The starting design was an antibody Fv, with a heavy chain (HC) and a light chain (LC), modelled against a TusA family sulfurtransferase from Rhodospirillales. Residues are numbered sequentially along each chain, and those without an HC or LC label belong to the target.

Target sequence: MGDTTVLDVKGLGCPVPILRANRAVKEMIPGDTLEILATDSDAPQDFEIFCDNTGHRYLGCEKQDDVFVIRLEIVT

Starting design: VH: QVQLVESGGGVVQPGRSLRLSCAASGFTISSYNMHWVRQAPGKGLEWVAIIWSDGSEKYYADSVKGRFTISRDNSKNTLHLQMNSLRAEDTAIYYCARDANFLRGFPMGNGMDVWGQGTTVTVSS VL: QSVLTQPPSVSEAPRQRVTISCSGSSSNFEDYALNWYQQFPGKAPKLLIYYDDFRHSGVSDRFSGSKSGTSASLAISGLQSEDEAYYYCAAWDKSINVAVFGGGTKLTVL

Backbone model:
């Protein structure tokens, strides 16, 4: 039972989505969900790598129209 | 084992040309953007040039623009730097480096993770 | 116009902690993905940190990066004599398509 924080990075490309997500997760606690809204087609893969590097849990990605909705759970 | 080895350095007079080569082994350079970075004696690192993995984009530091040309031969797994109109301030160790980030629009996202040992270019009269 | 400024030298005693700063002159500094490199004399640089604070594979957790506003830091804890080297921050400036290295910082372990 954690809170969801939304990070809107639509229209932004590498490296900005990762940098802003990394800042956001530092203000979050284990169990929280970060929901990332992105339009960069590389973003879903970038966030899988981000989770591998940070230990956070990649929950998945769905595409709603032209927007990737990426979710990860804060683990540490 | 992943390795980069530079060659072609030497001592030349100002106004002359040199061509540097960088041979890659243990990986295929066609999957990576590649850089040249130099370091003058007793000085810091200075970026020189980048070429995209497919050769479609090339960018240069202002200090070498118009004189140096970066190129790659993916079939031979090699990177090159043609250096024309050499000046004393081009005296440096020249490194080739692999860009770990294979994103077309943003080099150095994951950093330069593989470097050669360098080849020395000395430009003096 | 992209300039990354580092102190020319820092020093600290063994087993202590040191920080090496890197500050940017561009308003875009907070959106740079900052790299940190270690270089021993006569050797090629070695990647330590990328994306501001991700450690490259095989790099000790004694090394850590941080970035806030127009300033960034490389921190080294539990200093050892083998940490004595030059350290460089670097980033790609997308607005003009060039890479920028800081001037480098010599770390001395006293």
């Amino acid at each position: 039972m954690g809170d969801t924080t939304v990070l809107d990075v639509k229209g932004l490309g590498c490296p900005v989505p990762i940098l802003r997500a990394n800042r956001a997760v530092k203000e979050m606690i284990p169990g929280d969900t970060l929901e990332i809204l992105a339009t960069d087609s590389d973003a879903p893969q970038d966030f899988e790598i981000f989770c591998d590097n940070t230990g956070h849990r990649y929950l998945g990605c769905e595409k709603q129209d032209d927007v990737f909705v990426i979710r990860l759970e804060i683990v540490t | 084992q992943v390795q980069l080895v530079e060659s072609g350095g030497g001592v030349v007079q100002p106004g002359r040309s040199l061509r540097l080569s960088c041979a890659a082994s243990g990986f295929t350079i066609s999957s990576y953007n590649m850089h040249w970075v130099r370091q003058a004696p007793g000085k810091g690192l200075e970026w020189v040039a980048i070429i995209w993995s497919d050769g479609s984009e090339k960018y240069y530091a202002d200090s070498v623009k118009g004189r140096f040309t970066i190129s790659r031969d993916n079939s031979k797994n090699t990177l090159h730097l043609q250096m024309n109109s050499l000046r004393a301030e081009d005296t440096a160790i020249y490194y080739c480096a692999r860009d770990a980030n294979f994103l077309r629009g943003f080099p150095m996202g994951n950093g330069m993770d593989v470097w050669g040992q360098g080849t020395t270019v000395t430009v003096s009269s | 116009q992209s300039v990354l400024t580092q102190p020319p030298s820092v020093s600290e005693a063994p087993r202590q902690r040191v920080t090496i700063s890197c500050s940017g002159s561009s308003s875009n500094f907070e959106d740079y993905a900052l790299n940190w490199y270690q270089q021993f004399p006569g050797k090629a640089p070695k990647l330590l940190i990328y994306y501001d604070d991700f450690r490259h594979s095989g790099v000790s957790d004694r090394f850590s990066g941080s970035k806030s506003g127009t300033s960034a830091s490389l921190a080294i804890s539990g200093l050892q004599s083998e940490d004595e080297a030059y350290y460089y921050c670097a980033a790609w400036d997308k607005s003009i398509n060039v890479a920028v290295f800081g001037g480098g910082t010599k770390l001395t372990v006293l």

The light chain made most of the contacts with a largely helical site. LC Y51 lay against P15, I18 and L19, LC A33 against P15, and LC F54 against N22, F50, N53 and T54. LC D31 touched V16 and formed a salt bridge with R20, while LC D53 paired with K26 and hydrogen-bonded to N22. Further hydrogen bonds joined LC Y50 to N53 and the backbone of LC E30 to R23. From CDR-H3, HC F106 rested on the loop residues C14 and P15.

All structures and binding effects here were computed, and however plausible, none was measured. Each mutant was compared with the parent sequence, the best design up to that point.

## Mutant 1: LC Y51F

LC Y51F was predicted to leave binding about the same, and the parent sequence was kept. Phenylalanine covered P15, I18 and L19 just as tyrosine had, suggesting that the hydroxyl added little on this nonpolar patch.

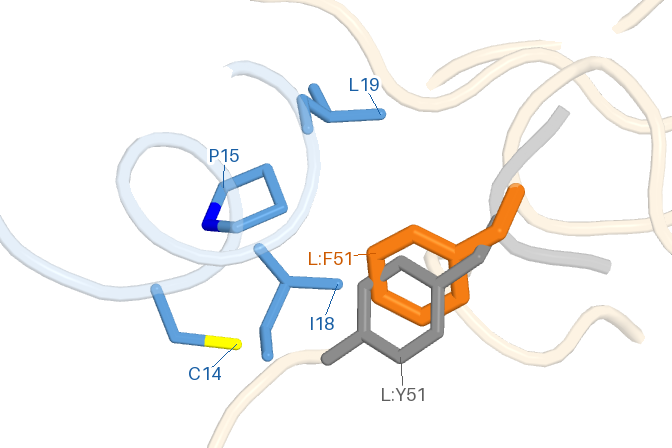
LC Y51F beside C14, P15, I18 and L19, with the old side chain in gray, the new one in orange and target residues in blue. Throughout, dashed lines are the polar contacts of just the one model drawn; the text counts only contacts that most of the models share.

## Mutant 2: LC D52F/D53S

The predicted effect of LC D52F/D53S was strongly negative. LC D52 had only grazed L19, whereas LC D53 had engaged N22 and K26. The mutant could not be placed reliably on the target, so its contacts are unknown. Added bulk at one position or lost charge at the other could have been responsible.

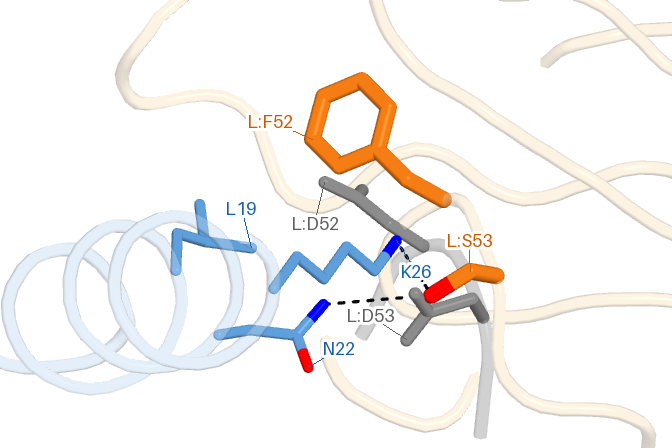
LC D52F/D53S with L19, N22 and K26.

## Mutant 3: LC Y32M

LC Y32M was expected to help binding, and it entered the parent sequence. Both the tyrosine and the more flexible methionine merely brushed L19 from CDR-L1, so the contacts do not explain the gain.

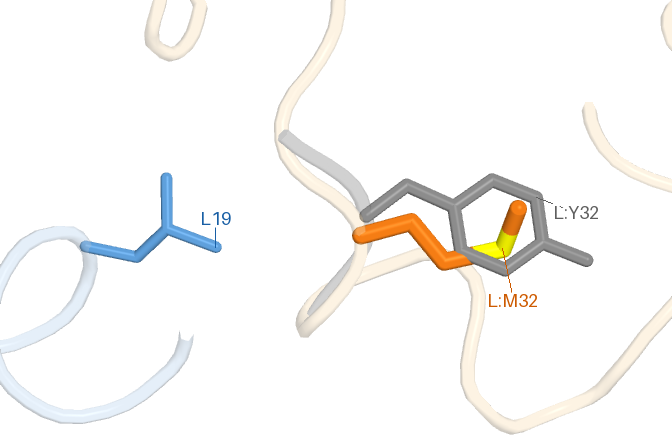
LC Y32M next to L19.

## Mutant 4: LC D52Y

LC D52Y was predicted to diminish binding sharply. As with the earlier phenylalanine here, no dependable pose emerged, but this time LC D53 was intact. Since the aspartate hardly reached L19, it may have supported the shape of CDR-L2, or there may have been no room for a ring.

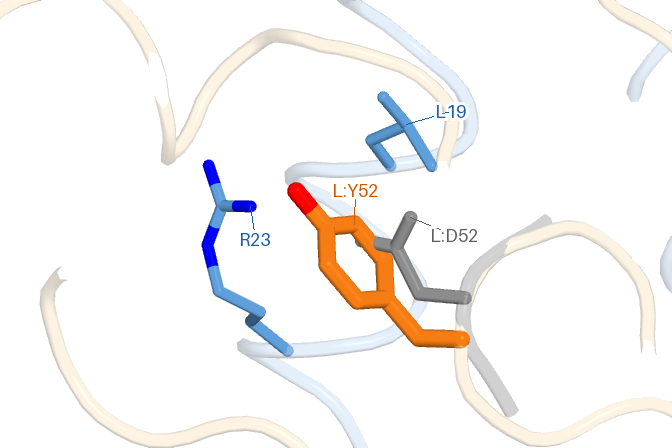
LC D52Y near L19 and R23.

## Mutant 5: HC L103F

HC L103F was predicted to boost binding greatly, and this mutant became the parent sequence. The leucine in CDR-H3 had made no consistent contact, but phenylalanine settled against I18, D46, I49 and F50. Its broad, flat ring probably suited this mostly hydrophobic surface. The backbone of HC R104 also gained a hydrogen bond to D46, although LC K67 now sat near the similarly charged R23.

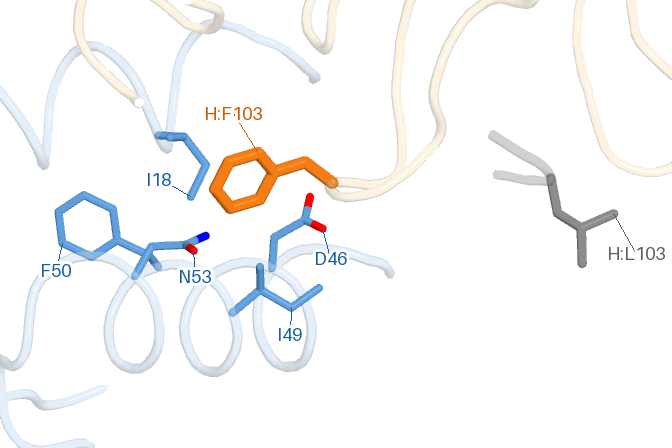
HC L103F with I18, D46, I49, F50 and N53, the old binder laid onto the new pose.

## Mutant 6: HC G105L

For HC G105L the predicted effect was neutral, and the parent sequence stood. Glycine had skimmed C14, and leucine found no lasting partner. HC R104 picked up a salt bridge with D40, without evident net benefit.

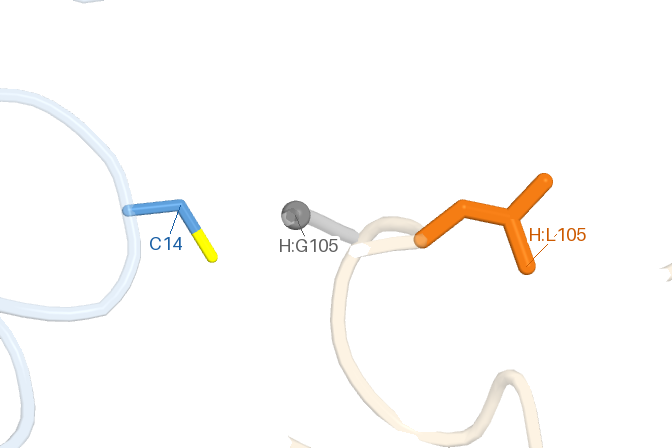
HC G105L near C14.

## Mutant 7: LC F54L

LC F54L was expected to hurt binding badly. Phenylalanine had spanned N22, F50, N53 and T54, while leucine kept only faint contact with N22 and T54. Being hydrophobic was apparently not enough without the ring's reach.

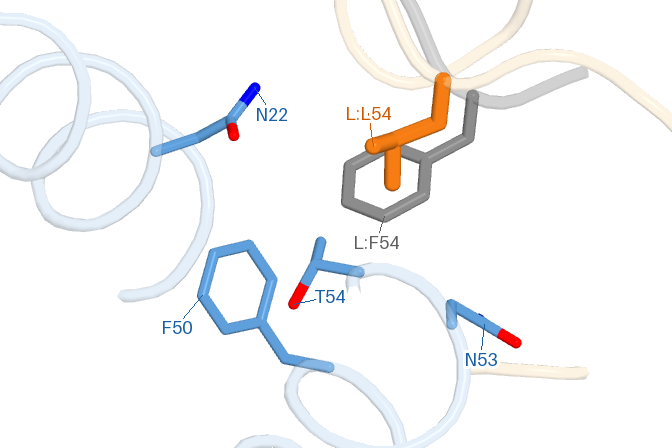
LC F54L among N22, F50, N53 and T54.

## Mutant 8: LC F54M

LC F54M carried a large predicted loss of binding. Methionine retained packing with N22, F50 and T54 but lost N53. Together with the leucine result, this suggests a need for a rigid aromatic face, which a flexible chain could not supply even when it reached most of the same residues.

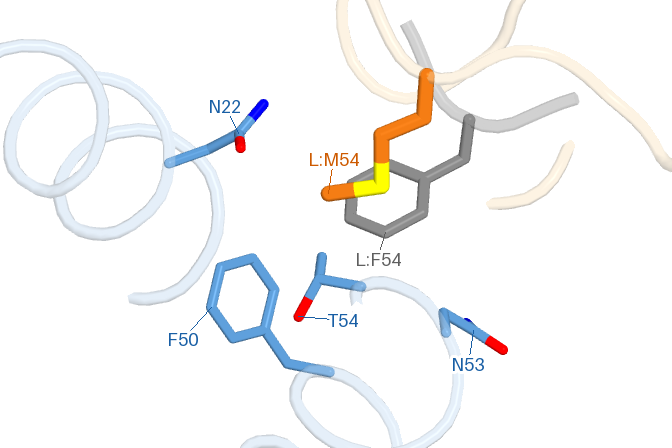
LC F54M among N22, F50, N53 and T54.

## Mutant 9: HC F103I/LC Y50W

The pair HC F103I/LC Y50W had a strongly negative predicted effect. Isoleucine still met D46 and I49 but no longer I18 or F50, and the backbone bond from HC R104 to D46 disappeared. Tryptophan, in the LC framework, pressed on N53, which the tyrosine by then only grazed. The lost CDR-H3 contacts are a plausible cause, though neither mutation was tested alone.

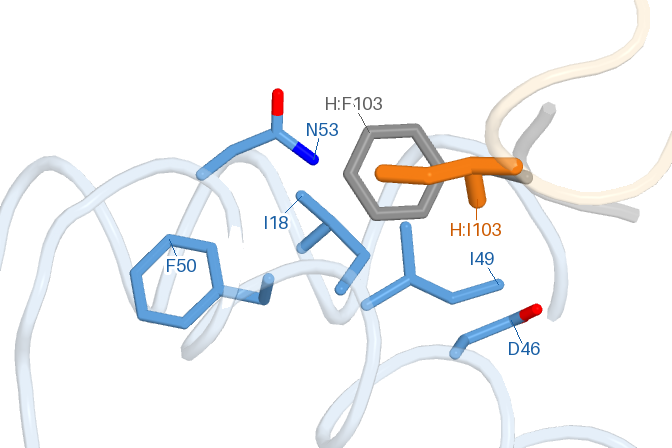
HC F103I with I18, D46, I49, F50 and N53.

## Mutant 10: LC Y51K

LC Y51K was predicted to diminish binding severely. Lysine kept I18 but gave up P15 and L19. A slender side chain with a charged tip was probably a poor cover for the nonpolar patch that either aromatic residue had fitted.

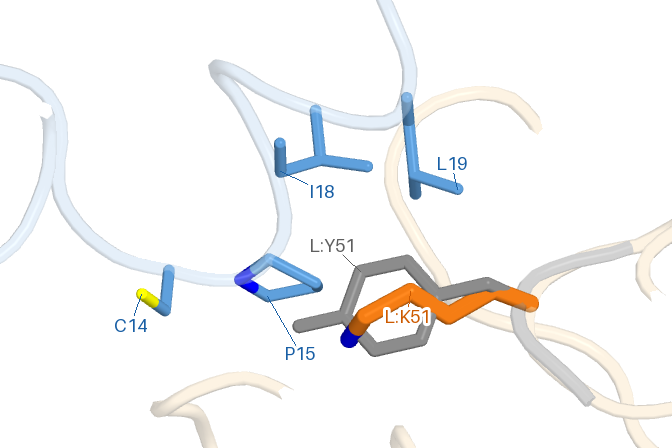
LC Y51K beside C14, P15, I18 and L19.

## Mutant 11: HC F102W

HC F102W was expected to hurt binding. Phenylalanine had been at the edge of I49, and tryptophan packed against I49, F50 and N53. The added contacts do not account for the loss, and they show that touching more of the target need not improve a design.

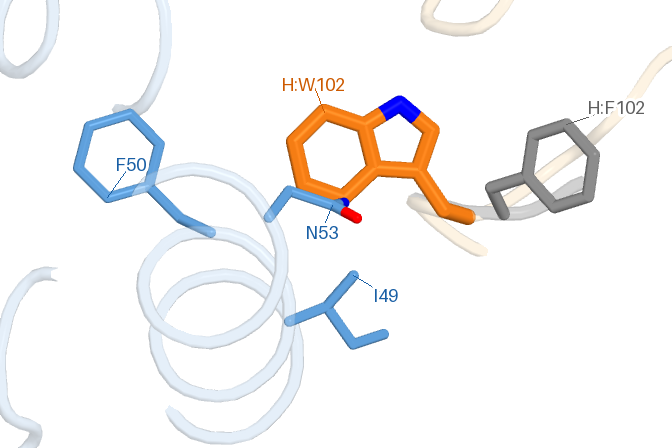
HC F102W with I49, F50 and N53.

## Mutant 12: HC R104E

HC R104E made little difference to predicted binding and was not kept. Arginine had lain against D42 and Q45, forming a salt bridge with D42. Glutamate lost Q45 and put a negative charge beside D42, yet preserved the backbone hydrogen bond to D46. That a charge reversal was tolerated suggests the main chain mattered more here than the side chain.

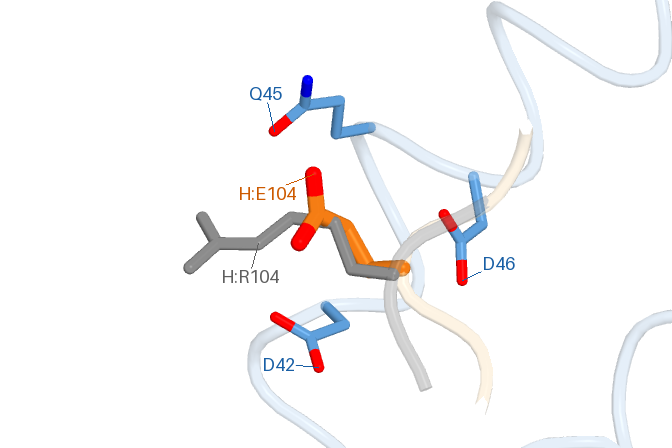
HC R104E with D42, Q45 and D46.

## Mutant 13: HC F103R

With HC F103R, the predicted effect was heavily negative. Arginine formed a salt bridge with D46 but abandoned I18, I49 and F50. The backbone bond from HC R104 to D46 was lost too, and LC K67 was no longer close to R23. The new ion pair seemingly could not replace the ring's packing.

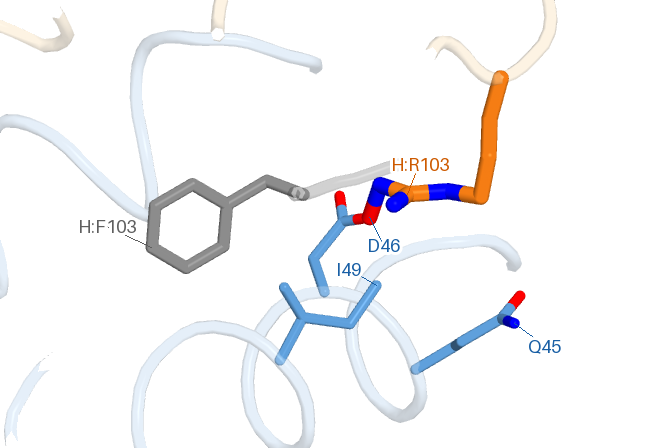
HC F103R with Q45, D46 and I49, the old binder laid onto the new pose.

## Mutant 14: LC D31E/D53T

LC D31E/D53T was predicted to diminish binding. In the parent sequence, LC D31 now bridged both R20 and R23, whereas glutamate kept R20 and V16 but missed R23. Threonine preserved the hydrogen bond to N22 but had no charge to pair with K26. Either lost salt bridge may have contributed, and relief of the like-charge approach between LC K67 and R23 did not compensate.

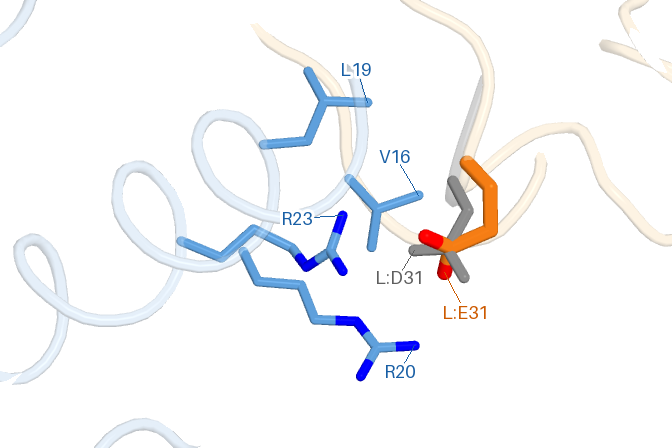
LC D31E with V16, L19, R20 and R23.

## Mutant 15: LC Y51S

LC Y51S was expected to hurt binding considerably. Serine scarcely reached L19 and lost P15 and I18 altogether. Among the substitutions at this position, keeping the ring was tolerated and keeping only a hydroxyl was not, which points to aromatic packing as the tyrosine's role.

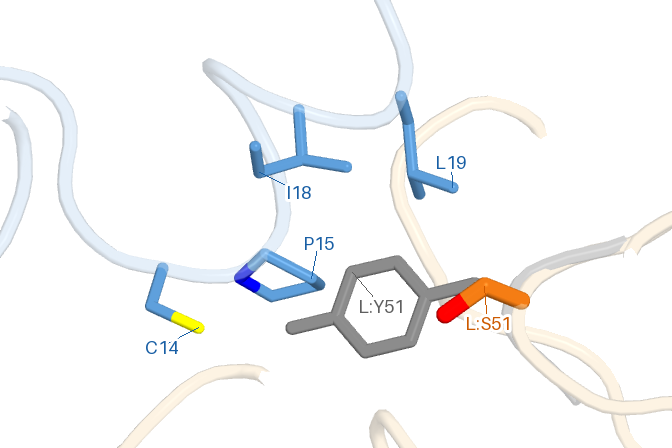
LC Y51S beside C14, P15, I18 and L19.

## Mutant 16: HC F106W/M108G

The predicted effect of HC F106W/M108G was positive, and both mutations joined the parent sequence. Phenylalanine had packed on C14, while tryptophan only brushed C14 and D42. Neither methionine nor glycine at HC 108 held a steady contact. However, the backbone of HC G105 gained a hydrogen bond to D46, so the pair may have let CDR-H3 settle differently. Their separate shares are unknown.

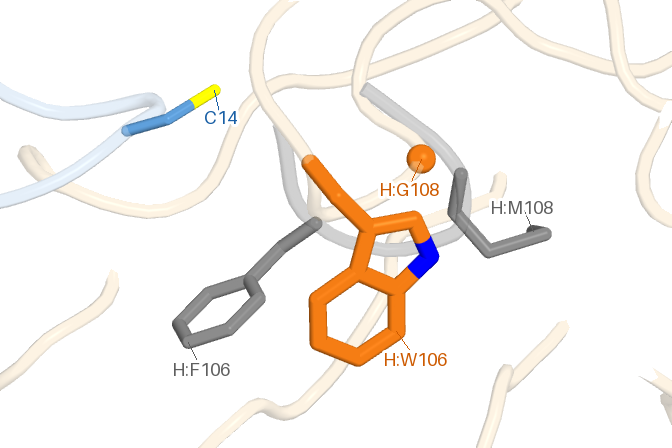
HC F106W/M108G near C14.

## Mutant 17: HC G105Y/LC M32Q

HC G105Y/LC M32Q was expected to hurt binding, leaving the parent sequence in place. Tyrosine lost the glycine's backbone bond to D46 and barely met C14, while glutamine grazed L19 as methionine had. HC R104 traded Q45 for a salt bridge with D42, and LC K67 moved away from R23. Losing the backbone bond may explain the decline, which would fit leucine being tolerated at HC 105 before that bond existed, but LC M32Q cannot be ruled out.

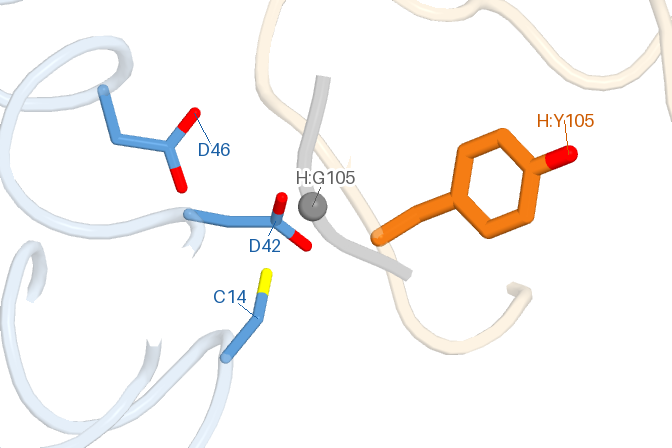
HC G105Y with C14, D42 and D46.

## The resulting design

The best design combined HC L103F/F106W/M108G with LC Y32M. It was predicted to bind far better than the starting design, and its interface was modelled with confidence.

Final design: VH: QVQLVESGGGVVQPGRSLRLSCAASGFTISSYNMHWVRQAPGKGLEWVAIIWSDGSEKYYADSVKGRFTISRDNSKNTLHLQMNSLRAEDTAIYYCARDANFFRGWPGGNGMDVWGQGTTVTVSS VL: QSVLTQPPSVSEAPRQRVTISCSGSSSNFEDMALNWYQQFPGKAPKLLIYYDDFRHSGVSDRFSGSKSGTSASLAISGLQSEDEAYYYCAAWDKSINVAVFGGGTKLTVL

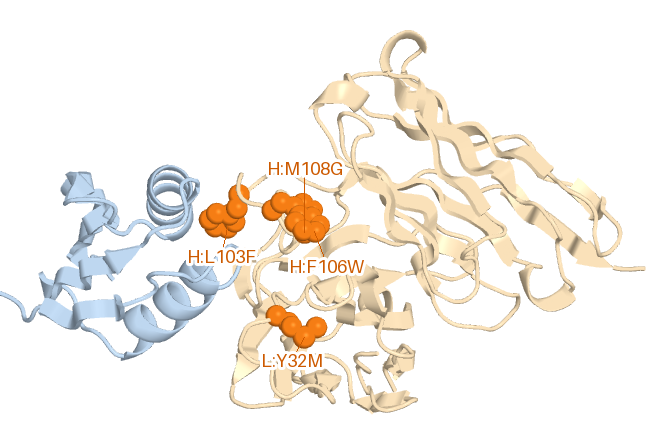
The whole final complex, with the target in pale blue, the binder in pale orange and the side chains that differ from the start as orange spheres.

The predictions favored aromatic rings at the core of this interface: phenylalanine at HC 103 against I18, I49 and F50, tyrosine or phenylalanine at LC 51 over P15, I18 and L19, and phenylalanine at LC 54 against N22, F50, N53 and T54. Around these, they favored keeping aspartates at LC 31 and LC 53, facing R20, R23 and K26, and a CDR-H3 backbone able to hydrogen-bond to D46 through HC 104 and HC 105. Methionine at LC 32 and the pairing of HC W106 with HC G108 were also preferred, for less clear reasons.

On the same predictions, a binder should avoid trading the core rings for aliphatic, small polar or charged side chains, even to gain a salt bridge. Extra aromatic bulk was not favored everywhere, and a ring at LC 52 or tryptophan at HC 102 is best avoided.